Mutating a nanobody against a LAGLIDADG domain protein

The starting design is a 115-residue nanobody that sits mainly on the strands of its target, a bacterial homing endonuclease LAGLIDADG domain-containing protein, using both CDR loops and framework.

Target: MDAFLSKEAFQMLLALSLISSTSNSDGLLIGHKRGHRFFVEKIFSSSKGFFPSLKKYYALNQAFDKKILGFFSFQTDDKKVKKILAPFAYGKLFLQININKQKKMAFKSYIIDYEKEFFLSHIQLKSTK

Starting nanobody: QVQLQESGGGLVQPGGSLRLSCAASGSISSIRALGWYRQPPGKQREWVATITQSGRTNYADSVKGRFAISRDNAKNTVYLQMNDLKPEDTAVYYCNAMERTLESWGQGTQVTVSS

Predicted structure:
Amino acid sequence: MDAFLSKEAFQMLLALSLISSTSNSDGLLIGHKRGHRFFVEKIFSSSKGFFPSLKKYYALNQAFDKKILGFFSFQTDDKKVKKILAPFAYGKLFLQININKQKKMAFKSYIIDYEKEFFLSHIQLKSTK
Amino acid sequence: QVQLQESGGGLVQPGGSLRLSCAASGSISSIRALGWYRQPPGKQREWVATITQSGRTNYADSVKGRFAISRDNAKNTVYLQMNDLKPEDTAVYYCNAMERTLESWGQGTQVTVSS
Repeated sequence: MDAFLSKEAFQMLLALSLISSTSNSDGLLIGHKRGHRFFVEKIFSSSKGFFPSLKKYYALNQAFDKKILGFFSFQTDDKKVKKILAPFAYGKLFLQININKQKKMAFKSYIIDYEKEFFLSHIQLKSTK
Repeated sequence: QVQLQESGGGLVQPGGSLRLSCAASGSISSIRALGWYRQPPGKQREWVATITQSGRTNYADSVKGRFAISRDNAKNTVYLQMNDLKPEDTAVYYCNAMERTLESWGQGTQVTVSS
């Protein structure tokens, strides 16, 4: 199981990384699955963490034709991540994004997994950039 | 929070093998995911392999079929068996533990593949 980040999604994340605002630090990954692979095509940034509430998450998922693949954050903390360690997010992708010393995006990529409790498990991320 | 210490790095010729060990300061039996990362010279740290609490494994494409991750809960140790080593495998190798959201990292061990 792995994930592909499209050129378009990469450029949208890059654009967000150039904006110095906490309101643009989190959001949703939009795309499709094919076999054992996630194809991240678009993002949706949020001013209220990954999503404002669980009710609004389901409404957004319907609005995106059930194509929400997962979540991303530039400013990850334990409190945020614990909100997605739950049944609704099982099998979803999580991208943790940091700006390294060379001012380039560095990715850590995970799946929300379950073995007696929910946890982050690493997966490989590939990019067409 | 568990403390991790890698060992077993060194200089090896192409096609050779090494076994890395990662000793934990406490029980690893409850840790959900244990893994290995590496940082090649001048590159970002990259994921290599993961083993879950139940023993499910996953590998980066570049190491599949050559590397094997394992855990020994009785010894509180994680291993990385590296076979058919290539110059591209030259890196500092880091052990990692994920309890849910809390990551712990070792100090790293150098692996150099060179003739």

Numbering is sequential along each chain, with no antibody scheme. CDR1 and CDR2 face the target's acidic Asp113, Glu115 and Glu117 and its Phe119 ring. CDR3 reaches from target Tyr110 and Leu120 to a helix bearing Asp78, while the nanobody's framework residues Tyr37 and Trp47 meet target His122. All structures and outcomes here are computed predictions of the interface, not measurements. Each variant is built on the incumbent, the best design so far, and compared with it.

1. Arginine 56 goes to methionine and asparagine 96 to serine. Arg56, in CDR2, forms salt bridges with target Asp113 and Glu115; Asn96 has no lasting contact. The variant is predicted to bind much more weakly and cannot be placed reliably. Lost charge pairing is the likely cause, though the mutations are not separated here.

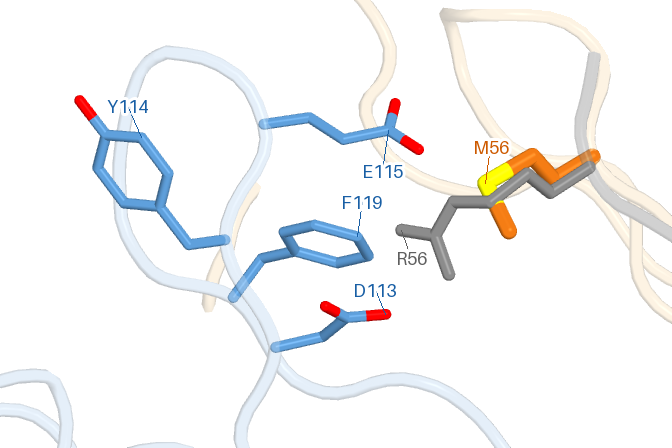
Arginine 56 to methionine beside target Asp113 and Glu115, with the old side chain gray, the new one orange and target residues blue. These views use one predicted model apiece and draw its polar contacts as dashes; only those that persist from model to model count as bonds in the text.

2. Methionine 98, which lies against target Tyr110 and Leu120 from CDR3, changes to aspartate. Predicted binding is far weaker, with no dependable docking. Burying a carboxylate on this hydrophobic patch is probably costly.

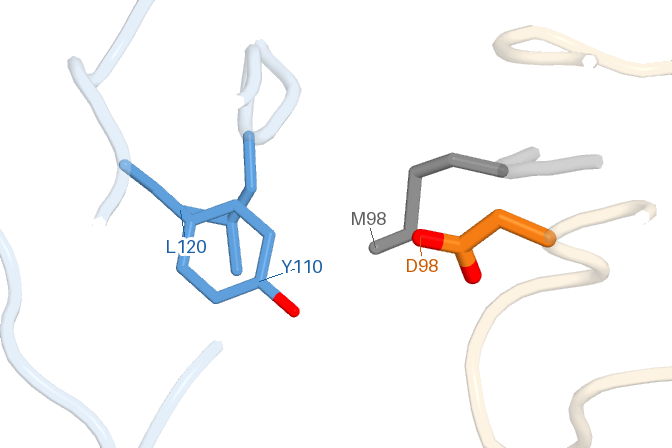
Methionine 98 to aspartate, with target Tyr110 and Leu120.

3. Arginine 32 to valine comes with methionine 98 to isoleucine. Arg32, in CDR1, pairs with target Glu117 and leans on Phe119, while Met98 covers target Tyr110 and Leu120. This variant is predicted to bind more weakly. Val32 keeps its neighbours but loses the salt bridge, and branched Ile98 only grazes target Leu120 and His122. Either loss could be responsible.

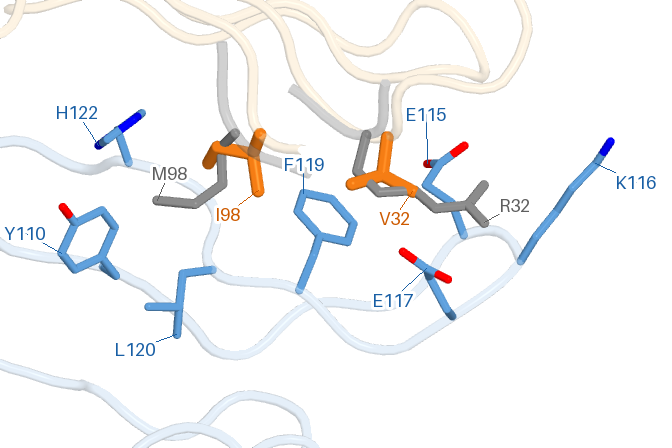
Arginine 32 to valine and methionine 98 to isoleucine, with target Tyr110, Glu117, Phe119 and Leu120.

4. Arginine 32 goes to threonine and threonine 101 to tryptophan. Arg32 pairs with target Glu117; Thr101, in CDR3, hydrogen-bonds to target Asp78 and touches Val81. The variant is predicted to bind more tightly and becomes the incumbent. Trp101 retains the hydrogen bond and spreads across target Asp78, Val81, Lys82, Leu85 and Leu120. That broader packing plausibly outweighs the salt bridge missing at Thr32, although neither mutation is made alone.

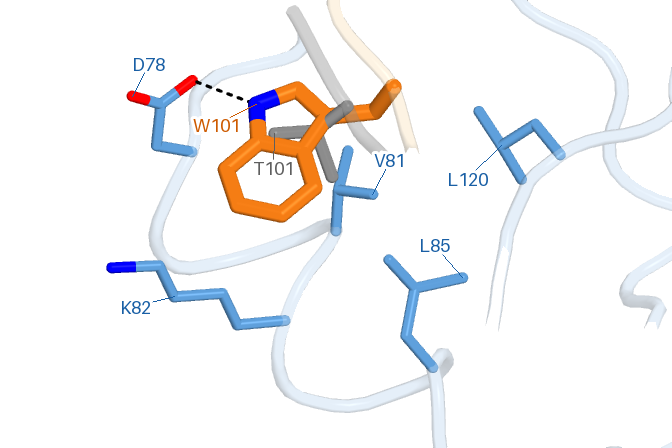
Threonine 101 to tryptophan, with target Asp78, Val81, Lys82, Leu85 and Leu120.

5. Arginine 100 changes to glycine. This CDR3 arginine rests on target Glu117 and makes a main-chain hydrogen bond with target Leu120. Binding is predicted to be much weaker, and no convincing pose emerges. Glycine removes the side-chain packing and may also loosen the loop.

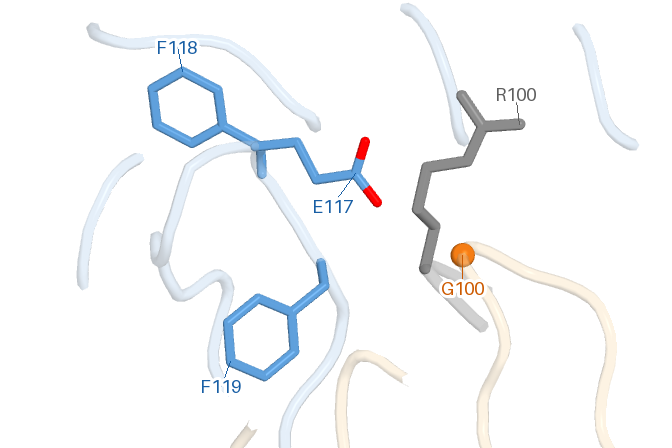
Arginine 100 to glycine, overlaid on the incumbent's pose, with target Glu117, Phe118 and Phe119.

6. In CDR2, threonine 50 and asparagine 58 both go to aspartate. Thr50 brushes target Ser121 and His122, and Asn58 just reaches target Met1. The pair is predicted to weaken binding greatly, leaving the orientation uncertain. Such light contacts explain little, though extra negative charge near the target's acidic stretch may be unfavorable.

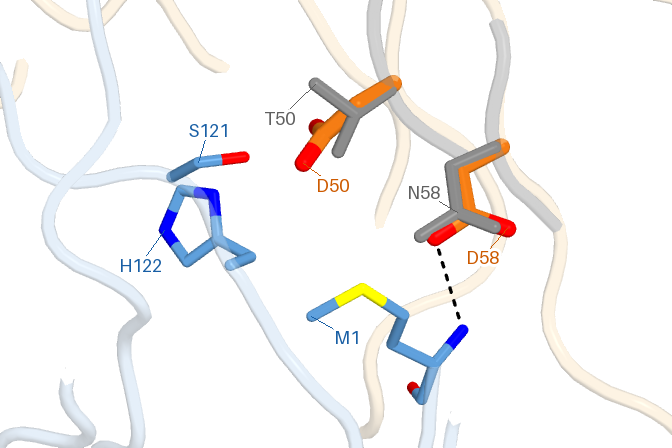
Threonine 50 and asparagine 58 to aspartate, with target Met1, Ser121 and His122.

7. Threonine 32 to tyrosine is combined with arginine 100 to serine. Both old residues touch target Glu117, and Thr32 also meets target Phe119. The variant is predicted to bind far more weakly. With no trustworthy pose, crowding by the tyrosine and loss of arginine packing both remain possible causes.

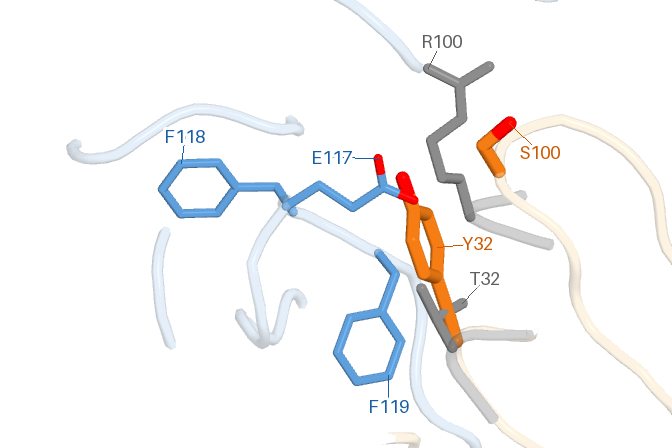
Threonine 32 to tyrosine and arginine 100 to serine, overlaid on the incumbent's pose, with target Glu117, Phe118 and Phe119.

8. Threonine 50 goes to serine and serine 54 to asparagine. Thr50 skims target Ser121 and His122; Ser54 hydrogen-bonds to target Glu115 through backbone and side chain. Tighter binding is predicted, and both mutations carry forward. Ser50 settles against His122, while Asn54 keeps the backbone bond and trades the side-chain bond for packing on Glu115. The nanobody's Glu103 loses a hydrogen bond to His122. A closer CDR2 fit may explain the gain, but the credit cannot be divided.

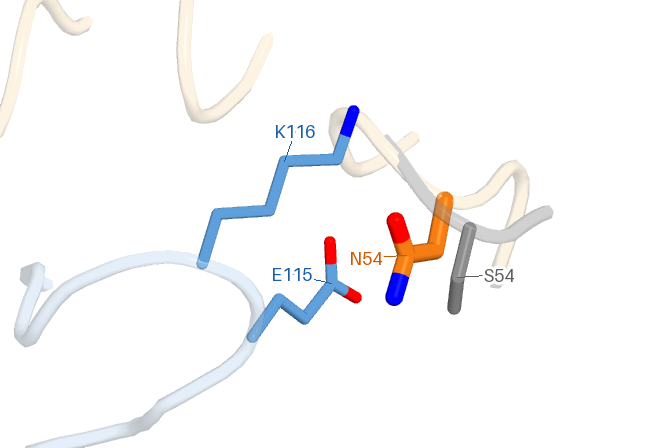
Serine 54 to asparagine, with target Glu115 and Lys116.

9. Threonine 32, lying against target Glu117 and Phe119, returns to arginine. The result is predicted to bind more tightly and takes over as incumbent. Arg32 keeps that packing and restores the Glu117 salt bridge, and the nanobody's Glu103 regains its bond to target His122. Charge complementarity is the likely benefit, which suggests that variant 4 improved despite its threonine.

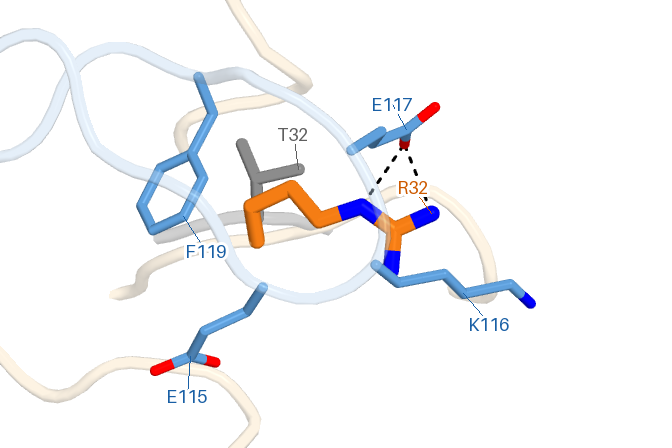
Threonine 32 to arginine, with target Glu117 and Phe119.

10. Serine 30 goes to threonine and arginine 100 to serine. Ser30, in CDR1, has no stable partner, whereas Arg100 now forms a salt bridge with target Glu117 and lies against it and Phe119. Predicted binding weakens. Thr30 also stays free. Ser100 preserves the hydrogen bonds to the backbone of target Phe118 and Leu120, so the missing charge and packing probably account for the decline.

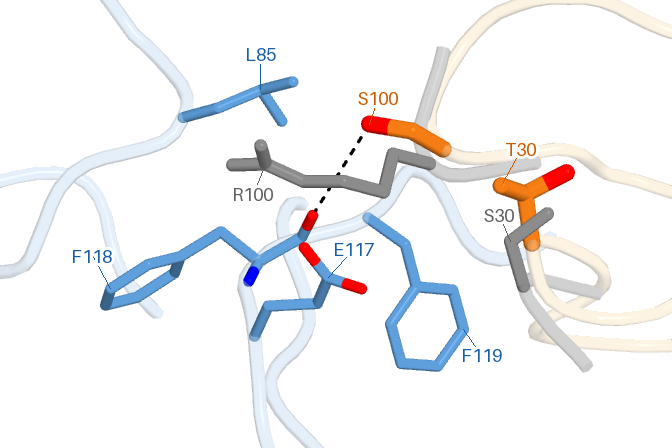
Serine 30 to threonine and arginine 100 to serine, with target Leu85, Glu117, Phe118 and Phe119.

11. Arginine 32 to aspartate accompanies alanine 33 to phenylalanine. Arg32 pairs with target Glu117, and Ala33 lightly touches target Phe119. The variant is predicted to bind much more weakly and finds no well-defined position. Aspartate would be expected to repel Glu117, and the new ring may lack room.

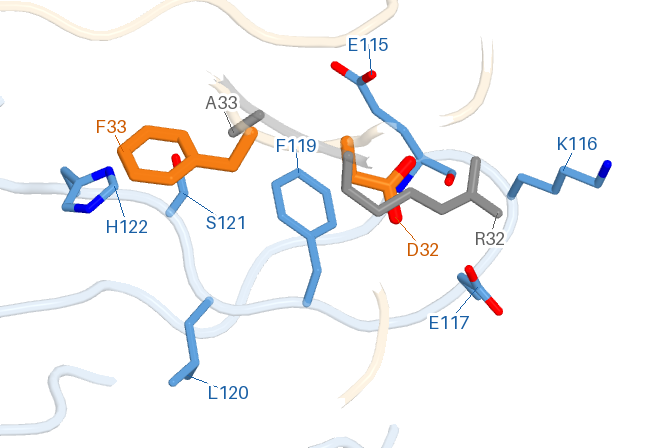
Arginine 32 to aspartate and alanine 33 to phenylalanine, overlaid on the incumbent's pose, with target Glu117 and Phe119.

12. Arginine 100 changes to lysine and glutamate 103 to glutamine. Arg100 engages target Glu117 through Leu120; Glu103, also in CDR3, pairs with target Lys108 and hydrogen-bonds to Tyr110 and His122. The prediction is weaker binding. Lys100 keeps only the Glu117 packing and the Leu120 backbone bond, and Gln103 only the Tyr110 hydrogen bond. Conservative as they look, both mutations give up salt bridges, and either may matter.

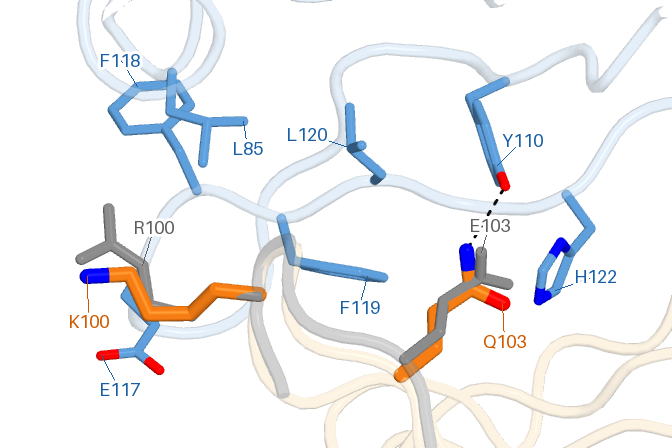
Arginine 100 to lysine and glutamate 103 to glutamine, with target Tyr110, Glu117, Leu120 and His122.

13. Threonine 52 goes to histidine and glutamine 53 to tyrosine. Both CDR2 residues hydrogen-bond to target Glu115, Gln53 through its backbone, and Thr52 nestles against target Glu115 and Phe119. Much weaker binding is predicted. His52 touches Phe119 and bonds to target Ser121, and Tyr53 rests on Glu115, but their hydrogen bonds to Glu115 are gone, as is its salt bridge with the nanobody's Arg56. The larger rings seem to disrupt the network around this glutamate.

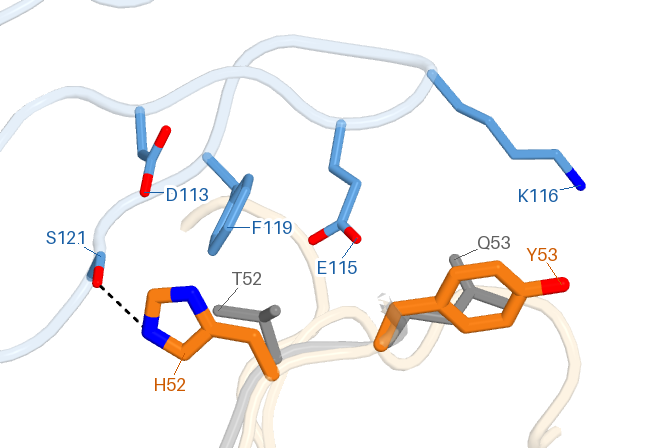
Threonine 52 to histidine and glutamine 53 to tyrosine, with target Glu115, Phe119 and Ser121.

14. Tyrosine 59, a CDR2 residue that only grazes target Gln124, changes to asparagine. The variant is predicted to bind more weakly. Asn59 makes no persistent contact, while the nanobody's Trp47 loses target Ile123 and its Glu103 loses the bond to target His122. The tyrosine may act indirectly, by supporting the binding face.

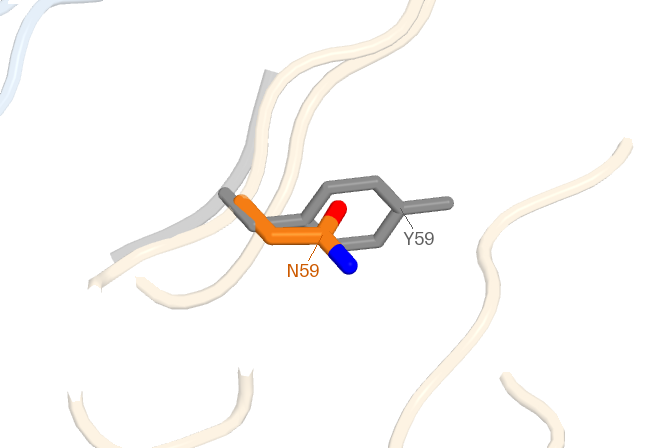
Tyrosine 59 to asparagine, with no target residue near enough to draw.

15. Tryptophan 101 goes to tyrosine and glutamate 103 to valine. Trp101 covers the target's Asp78 helix, and Glu103 links target Lys108, Tyr110 and His122. Binding is predicted to weaken sharply, with the complex poorly defined. Valine cannot make the polar links, and tyrosine probably covers less of the helix; their shares are unknown.

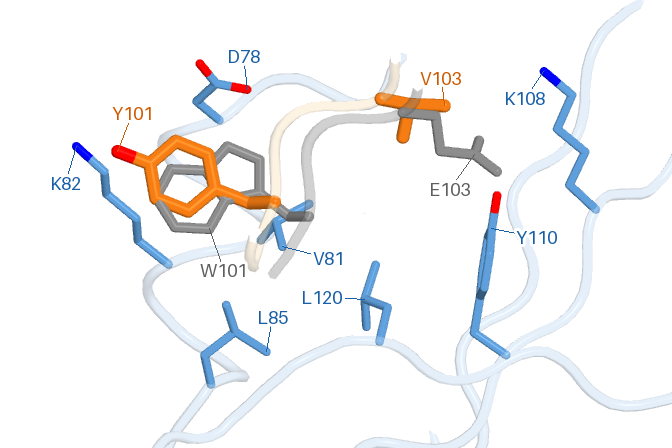
Tryptophan 101 to tyrosine and glutamate 103 to valine, with target Asp78, Val81, Lys108 and Tyr110.

16. Threonine 52, which bonds to target Glu115 and fits against it and Phe119, changes to serine. This variant is predicted to bind far more weakly. Ser52 keeps the hydrogen bond but loses the packing, while the nanobody's Ala33 gains contact with Phe119 and its Glu103 loses the bond to target His122. Threonine's methyl group appears important, though the contacts hardly explain so large an effect.

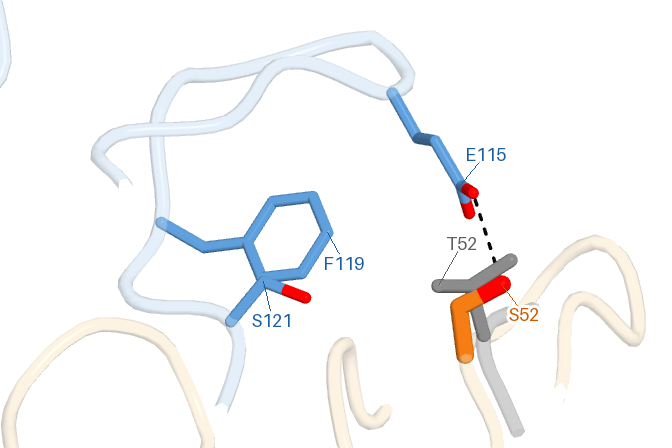
Threonine 52 to serine, with target Glu115, Phe119 and Ser121.

17. Arginine 56, the salt-bridge partner of target Asp113 and Glu115, goes to methionine on its own. Predicted binding is much weaker. Met56 scarcely reaches Glu115, and the nanobody's Trp101 loses contact with target Leu120. A long neutral chain apparently cannot replace the charge, consistent with variant 1.

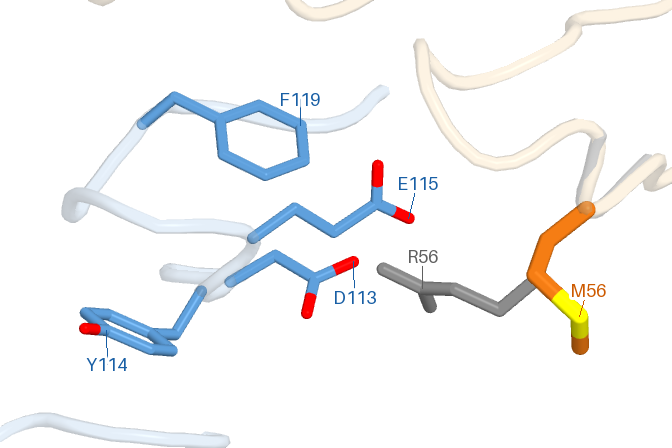
Arginine 56 to methionine, with target Asp113, Tyr114, Glu115 and Phe119.

18. Asparagine 54, which rests on target Glu115 and bonds to it through the backbone, changes to glycine. Predicted binding is essentially unchanged, so the incumbent stays. Gly54 keeps the backbone bond, although the packing and neighbouring Gln53's bond to Glu115 disappear. The asparagine side chain seems to contribute little.

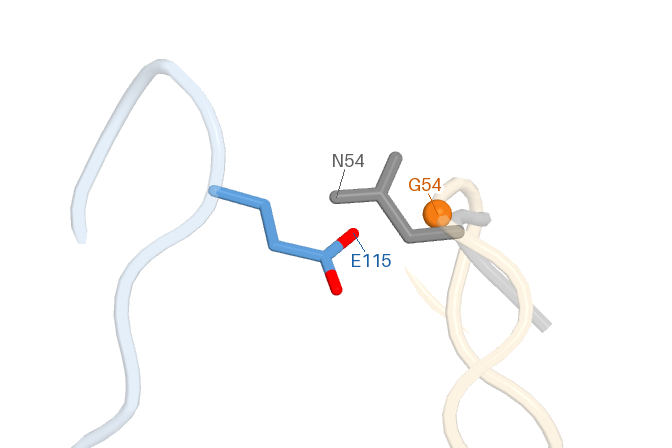
Asparagine 54 to glycine, with target Glu115.

The best design is variant 9, which carries threonine 50 to serine, serine 54 to asparagine and threonine 101 to tryptophan. Its interface is modelled with confidence, and it is predicted to bind much more tightly than the starting nanobody.

Final nanobody: QVQLQESGGGLVQPGGSLRLSCAASGSISSIRALGWYRQPPGKQREWVASITQNGRTNYADSVKGRFAISRDNAKNTVYLQMNDLKPEDTAVYYCNAMERWLESWGQGTQVTVSS

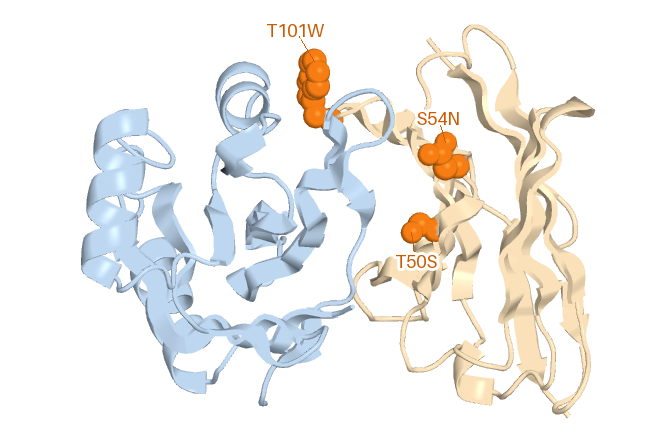
The whole final complex, with the target pale blue, the nanobody pale orange and side chains that differ from the start as orange spheres.

Against this target, the predictions favor arginines at nanobody positions 32, 56 and 100 facing the acidic stretch, and threonine at 52 fitted against target Glu115 and Phe119. In CDR3 they favor methionine at 98 on the hydrophobic patch and, judging from paired mutations, tryptophan at 101 on the helix and glutamate at 103 beside target Lys108. Serine suits position 50, Tyr59 is worth keeping, and position 54 accepts asparagine or glycine. Framework Tyr37, Trp47 and Asp61 also contact the target but remain untested. The predictions disfavor removing the arginines or putting an acid at 98, along with combinations that bring acids to 32, 50 and 58 or bulky rings to 33, 52 and 53.